# Fitting a minibinder to a DUF1877 family protein

How does a small protein cover a surface where oily side chains sit among charged ones? Burying a hydrophobic patch is usually favorable, but burying a carboxylate strips away its water, a cost that hydrogen bonds or salt bridges must repay. Our target, a DUF1877 family protein from Bacillales, poses this problem with a site that mixes nonpolar residues with aspartates and glutamates.

Target sequence: MGMLGQYVMVDEDTLERMMEMDGSELMNTLEKLIEGGSEYYDIDKLWEELHLALTGVSASEPIEGDPLSEAVVVVHVFEVEEEDGFFACTEQDELEDIIAAMQQVDFDQLKTDGVAEELRAALKVEFAGLLDFYGKALAGGKHVIFSVA

The binder has 87 residues, arranged as an N-terminal loop and three helices.

Starting design: RRRNRGPDDESEGGVTLAEALRRFLRFMFEEGPHLPRERRAHFRRRRIRYLRRHAARLQRQYAAETDEATRRTLAAMYADVMAALAQ

This is the structural model for those sequences.
């Protein structure tokens, strides 16, 4: 059973409030946002394998400044206790570079050493879905929250 | 711009995104099975909601998809989600 990754769009006011929250408040806020109709993307446990497919390295070793690593695990971390979860964000003005890098990927030509073959087709689906999600966030002027719990 | 603190993250005082993610993953691997029953029930309820939303998205994607190989992939992904929900 893998840990489940989730991306949620938030506006500027919400992001500002979230910067002051602890981990349990962050979790509750994200669930309320989704229940209230905020755009989201549930990537299941596949975020770890997607990171490996895009970058060649484990998601446990994310690469700061690499737009393909940042496409999966995002850019800025929230300071919370580790038992509460992992919460991080990409700001709206950072999305263009990430989207541009994702658009240059030819997923069928990626070297996927270490990625199970049966998962490759599913990863292609999720990559396209995440790219579409980021496009909507950029068009809507939204920030993106990534959480794992 | 809200990037992490950069070079001072190499000091003993900073927590980078990578460090935070590794700490969380290690915590869940080592301590997750031993969490209190109430805490595990919370994660289970969230997992169920998450999986139901994921299944609904896969159904919408399947309905809109015209490429037969992609439709087979979406169907397989849907079946996996439904199997997880049945547990």
């Amino acid at each position: 059973m893998g840990m489940l990754g989730q991306y949620v769009m938030v506006d500027e006011d919400t992001l500002e409030r979230m910067m002051e929250m602890d981990g349990s408040e962050l979790m509750n806020t994200l669930e309320k946002l989704i229940e209230g109709g905020s755009e989201y993307y549930d990537i299941d446990k596949l975020w770890e394998e997607l990171h490996l497919a895009l970058t060649g390295v484990s998601a446990s070793e994310p690469i700061e400044g690499d737009p393909l690593s940042e496409a999966v695990v995002v850019v800025h971390v929230f300071e919370v206790e580790e038992e509460d979860g992992f919460f991080a964000c990409t700001e709206q003005d950072e999305l263009e570079d990430i989207i541009a890098a994702m658009q240059q990927v030819d997923f069928d030509q990626l070297k996927t050493d270490g990625v199970a073959e049966e998962l490759r087709a599913a990863l292609k689906v999720e990559f396209a879905g995440l790219l579409d999600f980021y496009g909507k966030a950029l068009a809507g002027g939204k920030h993106v929250i990534f959480s794992v719990a | 711009r809200r990037r992490n603190r950069g070079p001072d993250d190499e000091s003993e005082g900073g927590v980078t995104l990578a460090e935070a993610l590794r700490r969380f993953l290690r915590f869940m691997f080592e301590e997750g099975p031993h969490l209190p029953r109430e805490r595990r029930a919370h994660f289970r309820r969230r997992r169920i909601r998450y999986l139901r939303r994921h299944a609904a998205r896969l159904q919408r994607q399947y309905a809109a998809e015209t490429d037969e190989a992609t439709r087979r992939t979406l169907a397989a992904m849907y079946a996996d989600v439904m199997a997880a929900l049945a547990q």

Nothing here is measured in a lab: both the structures and the effect of each edit are computed predictions. Each round makes one edit to the current lead, the best design so far, and is judged against it.

## The long reach from helix 1 to helix 2

Round 1 is L17A. On binder helix 1, L17 nestles among the target's P62, V73, V75, H76, V77 and F86. What happens when its side chain shrinks to a methyl group?

Result: The edit is predicted to weaken binding sharply, and L17 stays. The model can no longer place the binder with confidence. Alanine suits a helix well, so the likely trouble is that it is too short to fill this largely hydrophobic pocket.

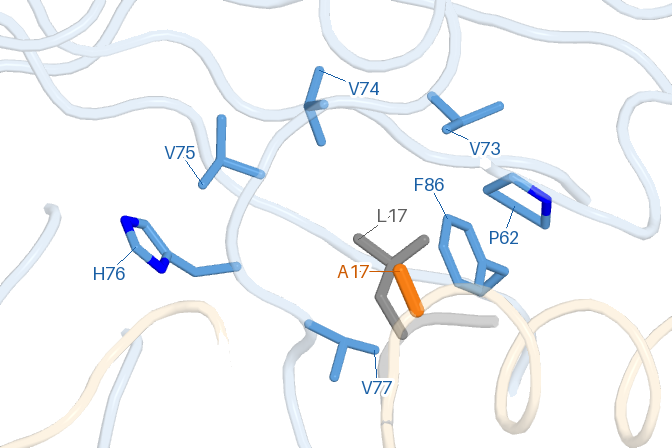
L17A, with the old side chain in gray, the new one in orange, and target residues including P62, V73, V77 and F86 in blue. The close-ups each come from a single predicted structure, whose polar contacts are dashed; only those that persist from model to model count as bonds in the text.

Round 2 is R57H, on helix 2. The binder's R57 lies against the target's Y41, hydrogen bonds to it and to the backbone of D42, and forms a salt bridge with E126. How does histidine compare?

Result: The variant comes out far behind in the prediction and is set aside. H57 still rests on the target's Y41, but the polar links are gone, as is the contact between binder F43 and target A149. Shorter and mostly neutral, histidine probably lacks the reach and charge this spot calls for.

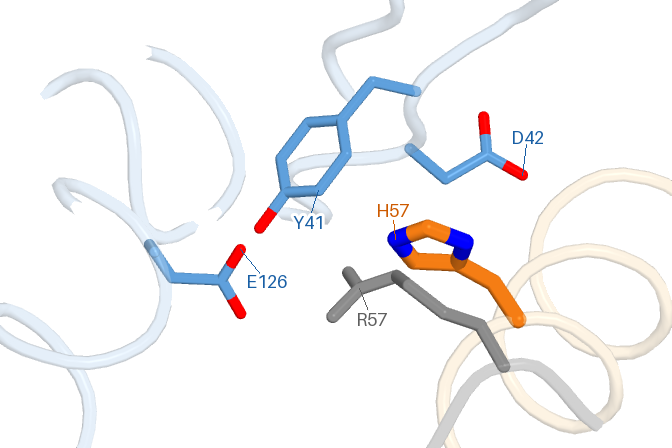
R57H beside target residues Y41, D42 and E126.

## The N-terminal loop

Round 3 is N4D. The binder's N4 only grazes the target's H76 and V77. Does a negative charge on a side chain of similar shape matter here?

Result: Predicted binding is about the same, and the current lead keeps N4. D4 makes no lasting contact with the target, which suggests there is little at stake for this side chain.

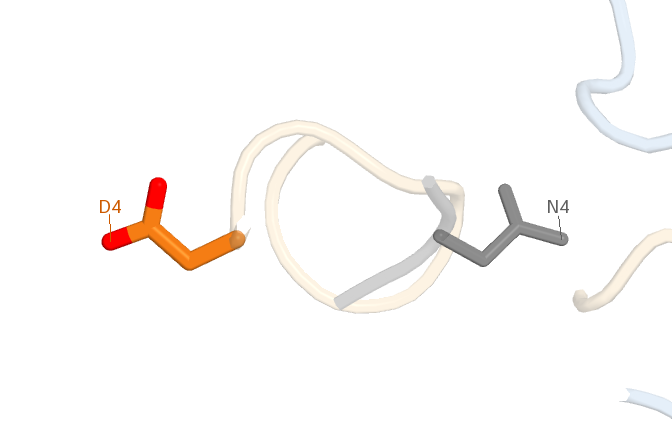
N4D, with the old binder laid onto the new pose and no target residue near enough to draw.

## The early turns of helix 2

Round 4 is F43H. The binder's F43 leans on A149, at the end of a target strand. What does a smaller, more polar ring do in its place?

Result: By the model, this variant is much less likely to bind, so F43 remains. No reliable pose emerges from which to read contacts. Histidine may be a poor partner for the alanine's nonpolar surface.

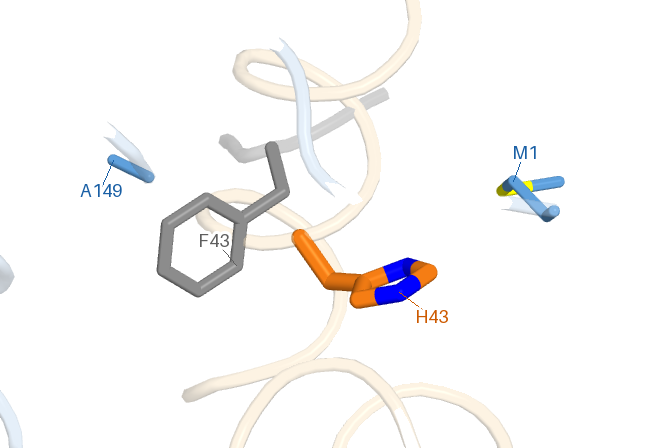
F43H laid onto the earlier design's pose, near target residues M1 and A149.

Round 5 is R46M. The binder's R46 touches the target's M27 and A149, pairs with the charge of E31 and hydrogen bonds to S147. How does a flexible but uncharged side chain fare?

Result: The edit is expected to hurt badly and is dropped. M46 merely brushes the target's M27. Elsewhere, binder H54 loses its hydrogen bond to target E126, while binder R22 and F29 pick up target E61 and M3, respectively. The lost polar links probably outweigh those gains.

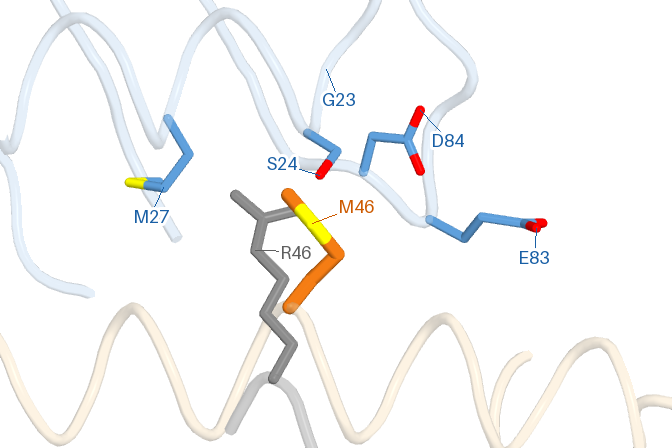
R46M, with the old binder laid onto the new pose, near target residues including M27, E83 and D84.

Round 6 is F43W, returning to the binder ring that sits on the target's A149. What if that ring grows?

Result: Tryptophan comes out far behind in the prediction, and the current lead is unchanged. Again the binder has no dependable placement. With both a smaller and a larger ring disfavored, phenylalanine's size and lack of polarity may both matter, though its modest contact does not explain such large effects.

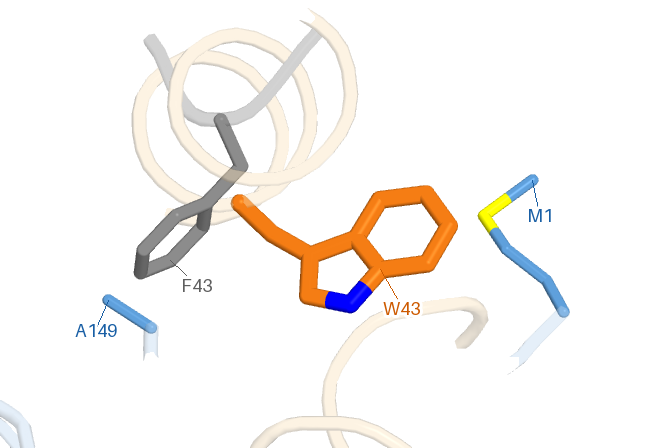
F43W laid onto the earlier design's pose, beside target residues M1 and A149.

## The middle of helices 1 and 2

Round 7 is L21R. A turn along from L17, the binder's L21 sits against the target's W47, V73 and F86. What does arginine bring to these neighbors?

Result: It is predicted to weaken binding greatly, so L21 is retained. The model settles on no convincing complex. Arginine can stack on aromatic rings, but here the cost of burying a long, charged side chain probably dominates.

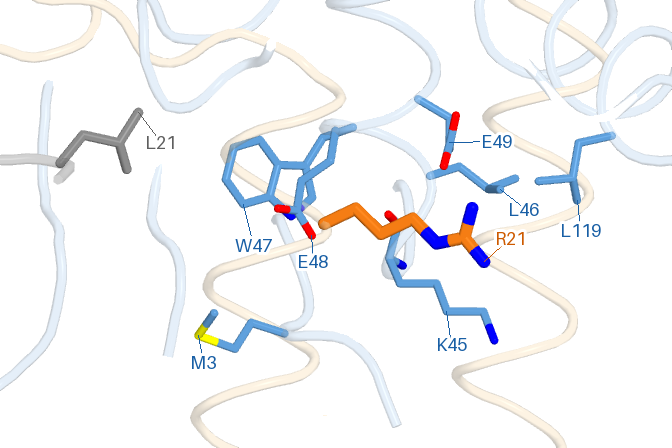
L21R laid onto the earlier design's pose, among target residues including M3, L46, W47 and E48.

Round 8 is Y50R. On binder helix 2, Y50 contacts the target's L4, D42 and D44 and hydrogen bonds to the backbone of G5, I43 and D44. What follows when arginine takes over?

Result: The edit is expected to help, and Y50R is carried forward in the current lead. R50 lies along the target's L4 and Q6, hydrogen bonding to the backbone of L4 and to both the backbone and side chain of S147.

The surroundings adjust too. Binder R22 gains a salt bridge to target E61, binder R47 bonds to the backbone of target G2, and binder L51 meets target L4. In exchange, the binder gives up L25's contact with target M3, F43's with target A149, and R53's salt bridge to target D42. Arginine's ability to donate hydrogen bonds across neighboring strands may account for the net benefit.

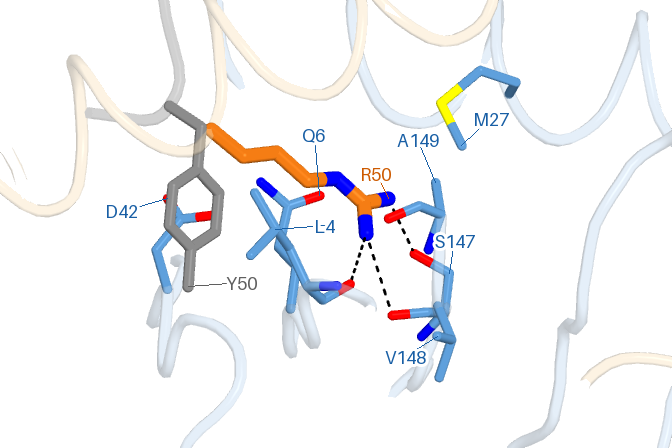
Y50R among target residues including L4, Q6, D42 and S147.

## The approach to helix 1

Round 9 is V15I. From its loop, the binder's V15 just skims the target's V77 and E79. What is one extra carbon worth?

Result: The two designs come out about level in the prediction, and V15 stays. I15 does settle against the target's E79, but a hydrocarbon probably gains little from touching a glutamate.

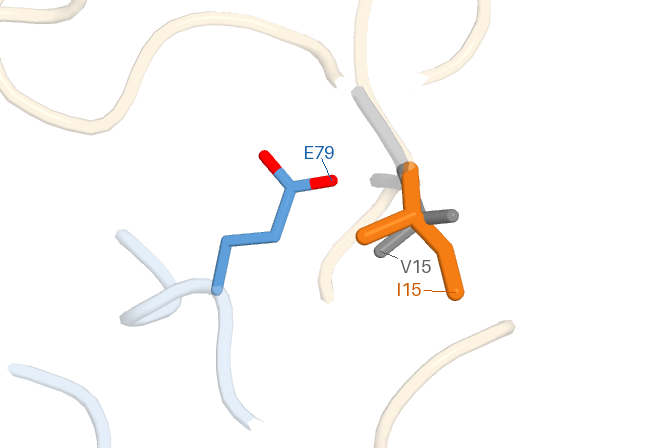
V15I next to target residue E79.

## Helices 2 and 3 around the target's E126

Round 10 is H54N. On binder helix 2, H54 rests on the target's D44 and hydrogen bonds to E126. Asparagine can also donate hydrogen bonds, so how does it compare?

Result: The variant is less likely to bind, by the model, and is not kept. N54 has only glancing contact with the target's D42 and D44. It seems too short to reach E126, and it lacks the ring that covers D44.

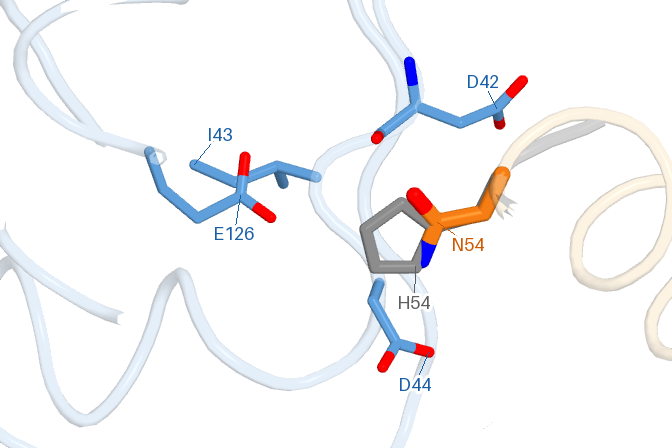
H54N with target residues D42, I43, D44 and E126.

Round 11 is M77R. On binder helix 3, M77 lies across A122, V125 and E126 of a target helix. With acidic residues nearby, what does a positive charge do?

Result: The edit is expected to hurt a great deal, so M77 stays. R77 forms a salt bridge with the target's D44 and touches L46 and A122, and binder T73 also reaches A122. However, the new side chain leaves the target's V125 and E126. The salt bridge apparently cannot repay the loss of methionine's fit.

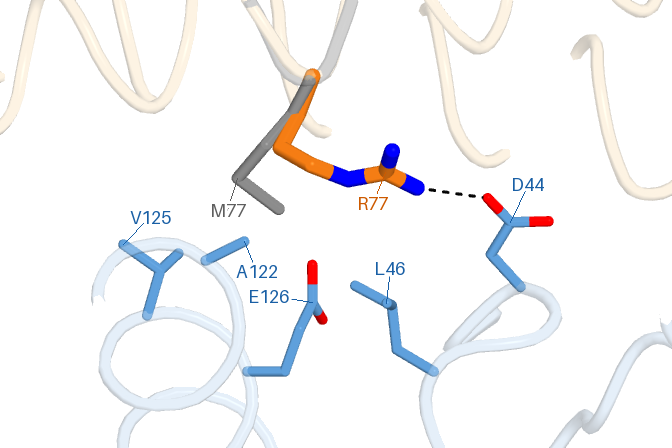
M77R among target residues D44, L46, A122, V125 and E126.

Round 12 is R57S. The binder's R57 still links the target's Y41, the backbone of D42 and the charge of E126. How does a small hydroxyl side chain fare there?

Result: Serine comes out behind in the prediction, and R57 is retained. S57 has no stable hold on the target, and the pose shifts. Binder L25, L35 and R40 find new contacts, while binder R22 and R46 lose some of theirs. The histidine and serine variants together suggest that this position depends on arginine's length and polar tip.

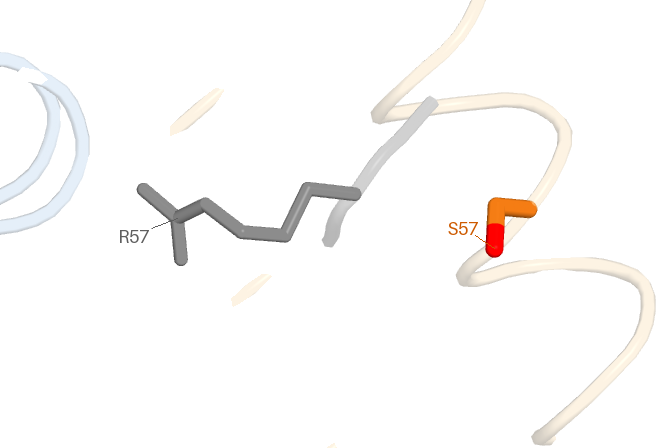
R57S, with the old binder laid onto the new pose and no target residue close enough to show.

## The binder's N terminus

Round 13 is R3L. The binder's R3 touches the target's H76 in the starting design, but has no consistent partner in the current lead. Does swapping it for a hydrophobic side chain make a difference?

Result: The edit is predicted to strengthen binding, and R3L joins Y50R in the current lead. L3 tucks among the target's M19, H76, F78 and C89. This mostly nonpolar patch likely suits leucine better than a charged group, giving the loop an anchor.

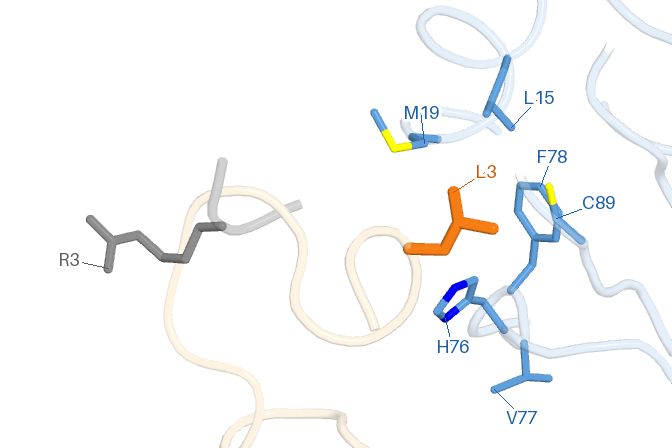
R3L, with the old binder laid onto the new pose, among target residues including M19, H76, F78 and C89.

## The face of helix 3

Round 14 is M77W. The binder's M77 covers the target's A122, V125 and E126. What happens with a broad, rigid ring in its place?

Result: By the model, the variant is far less likely to bind, and it is discarded. W77 touches the target's K45, L46, L119 and A122 and hydrogen bonds to the backbone of E118, while binder T73 again reaches A122. Like arginine, though, tryptophan abandons the target's V125 and E126. Where this side chain sits seems to matter more than how much it touches.

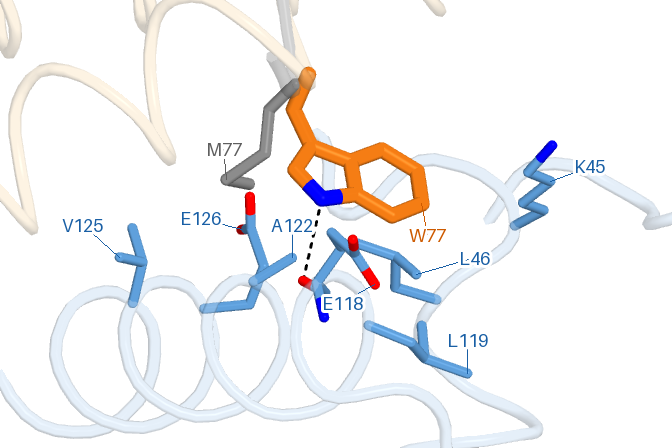
M77W with target residues including K45, L46, E118, A122 and V125.

Round 15 is L74M. The binder's L74 also presses on the target's V125. How does an unbranched side chain of similar size compare?

Result: The edit is expected to hurt, so L74 remains. M74 still touches the target's V125, while the distant salt bridge between binder R22 and target E61 disappears. The local contacts do not explain the outcome, although methionine's greater flexibility may carry a cost.

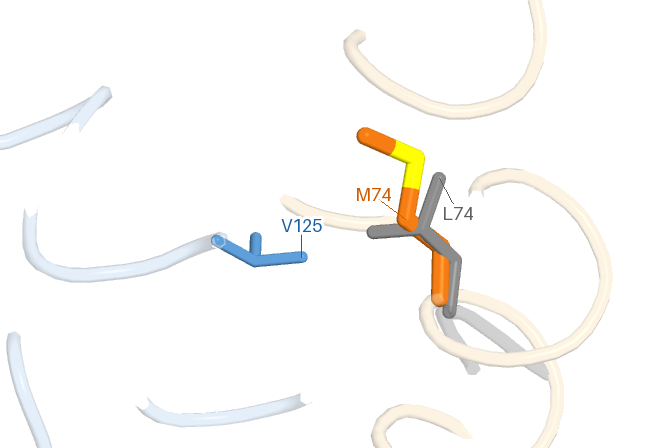
L74M beside target residue V125.

## Helix 2 opposite the target's M27

Round 16 is R46I. In the current lead, the binder's R46 lies against the target's M27 and A149, without its earlier bonds to E31 and S147. What does a branched hydrocarbon do here?

Result: Isoleucine comes out ahead in the prediction, and R46I is kept. I46 fits against the target's M27 and E31. Binder R1, R23 and F43 gain contacts with target M19, E82 and E83, respectively, while binder A20 leaves target F86 and binder R49 leaves target E31.

Why does this differ from R46M? That edit removes an arginine engaged in polar bonds, whereas by now binder R50 serves the target's S147, and R46 may be cheaper to replace. Isoleucine also appears to sit more snugly than methionine. Because the edits are made in different leads, shape and context cannot be separated.

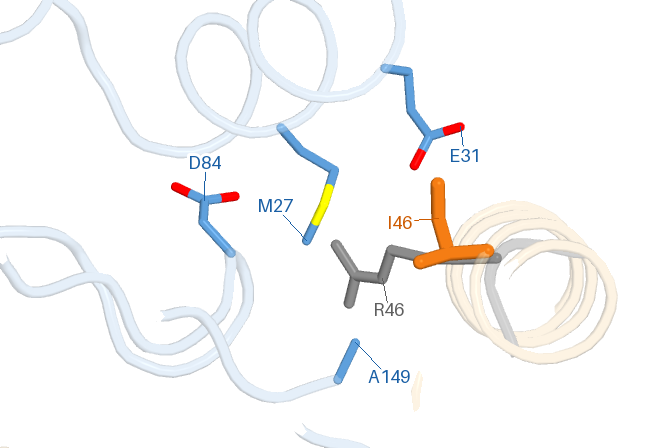
R46I among target residues M27, E31, D84 and A149.

## What this target wants from a binder

The best design overall carries Y50R, R3L and R46I. It comes out far ahead of the starting design in the prediction, with a confidently modelled interface.

Final design: RRLNRGPDDESEGGVTLAEALRRFLRFMFEEGPHLPRERRAHFRRIRIRRLRRHAARLQRQYAAETDEATRRTLAAMYADVMAALAQ

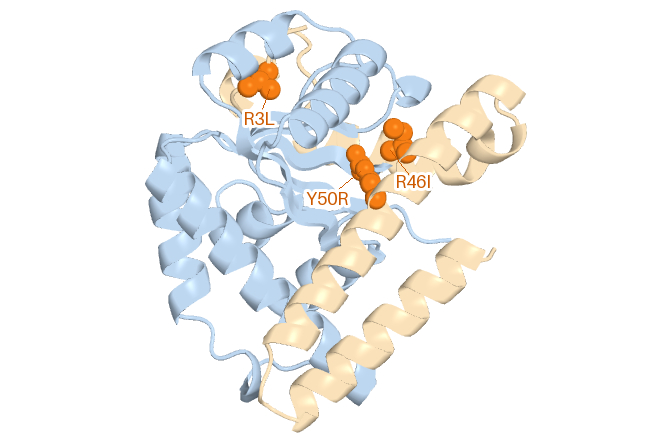
The whole final complex, with the target in pale blue, the binder in pale orange, and side chains that differ from the start as orange spheres.

The predictions favor well-fitted hydrophobic side chains over the target's nonpolar patches. On binder helix 1, that means leucines at 17 and 21, facing the target's V73 and F86. In the loop, it means leucine at 3, near the target's M19 and F78. On helix 3, L74 and M77 are preferred against the target's V125.

Binder helix 2 calls for mixed chemistry. The model favors phenylalanine at 43 and, with R50 and L3 in place, isoleucine at 46. Farther along, it prefers hydrogen bond donors with enough reach: R50 for the target's L4 backbone and S147, and H54 and R57 for the acidic region around the target's E126. Binder positions 4 and 15 appear indifferent to the modest edits tried.

The predictions argue against shrinking the binder's L17, putting arginine at 21 or 77, shortening the donors at 54 and 57, or trading F43 for histidine or tryptophan. They also disfavor tryptophan at 77, methionine at 74, and methionine at 46 while the arginine there is making polar bonds. Even on this acidic surface, they favor a positive charge only where it fits without displacing useful packing.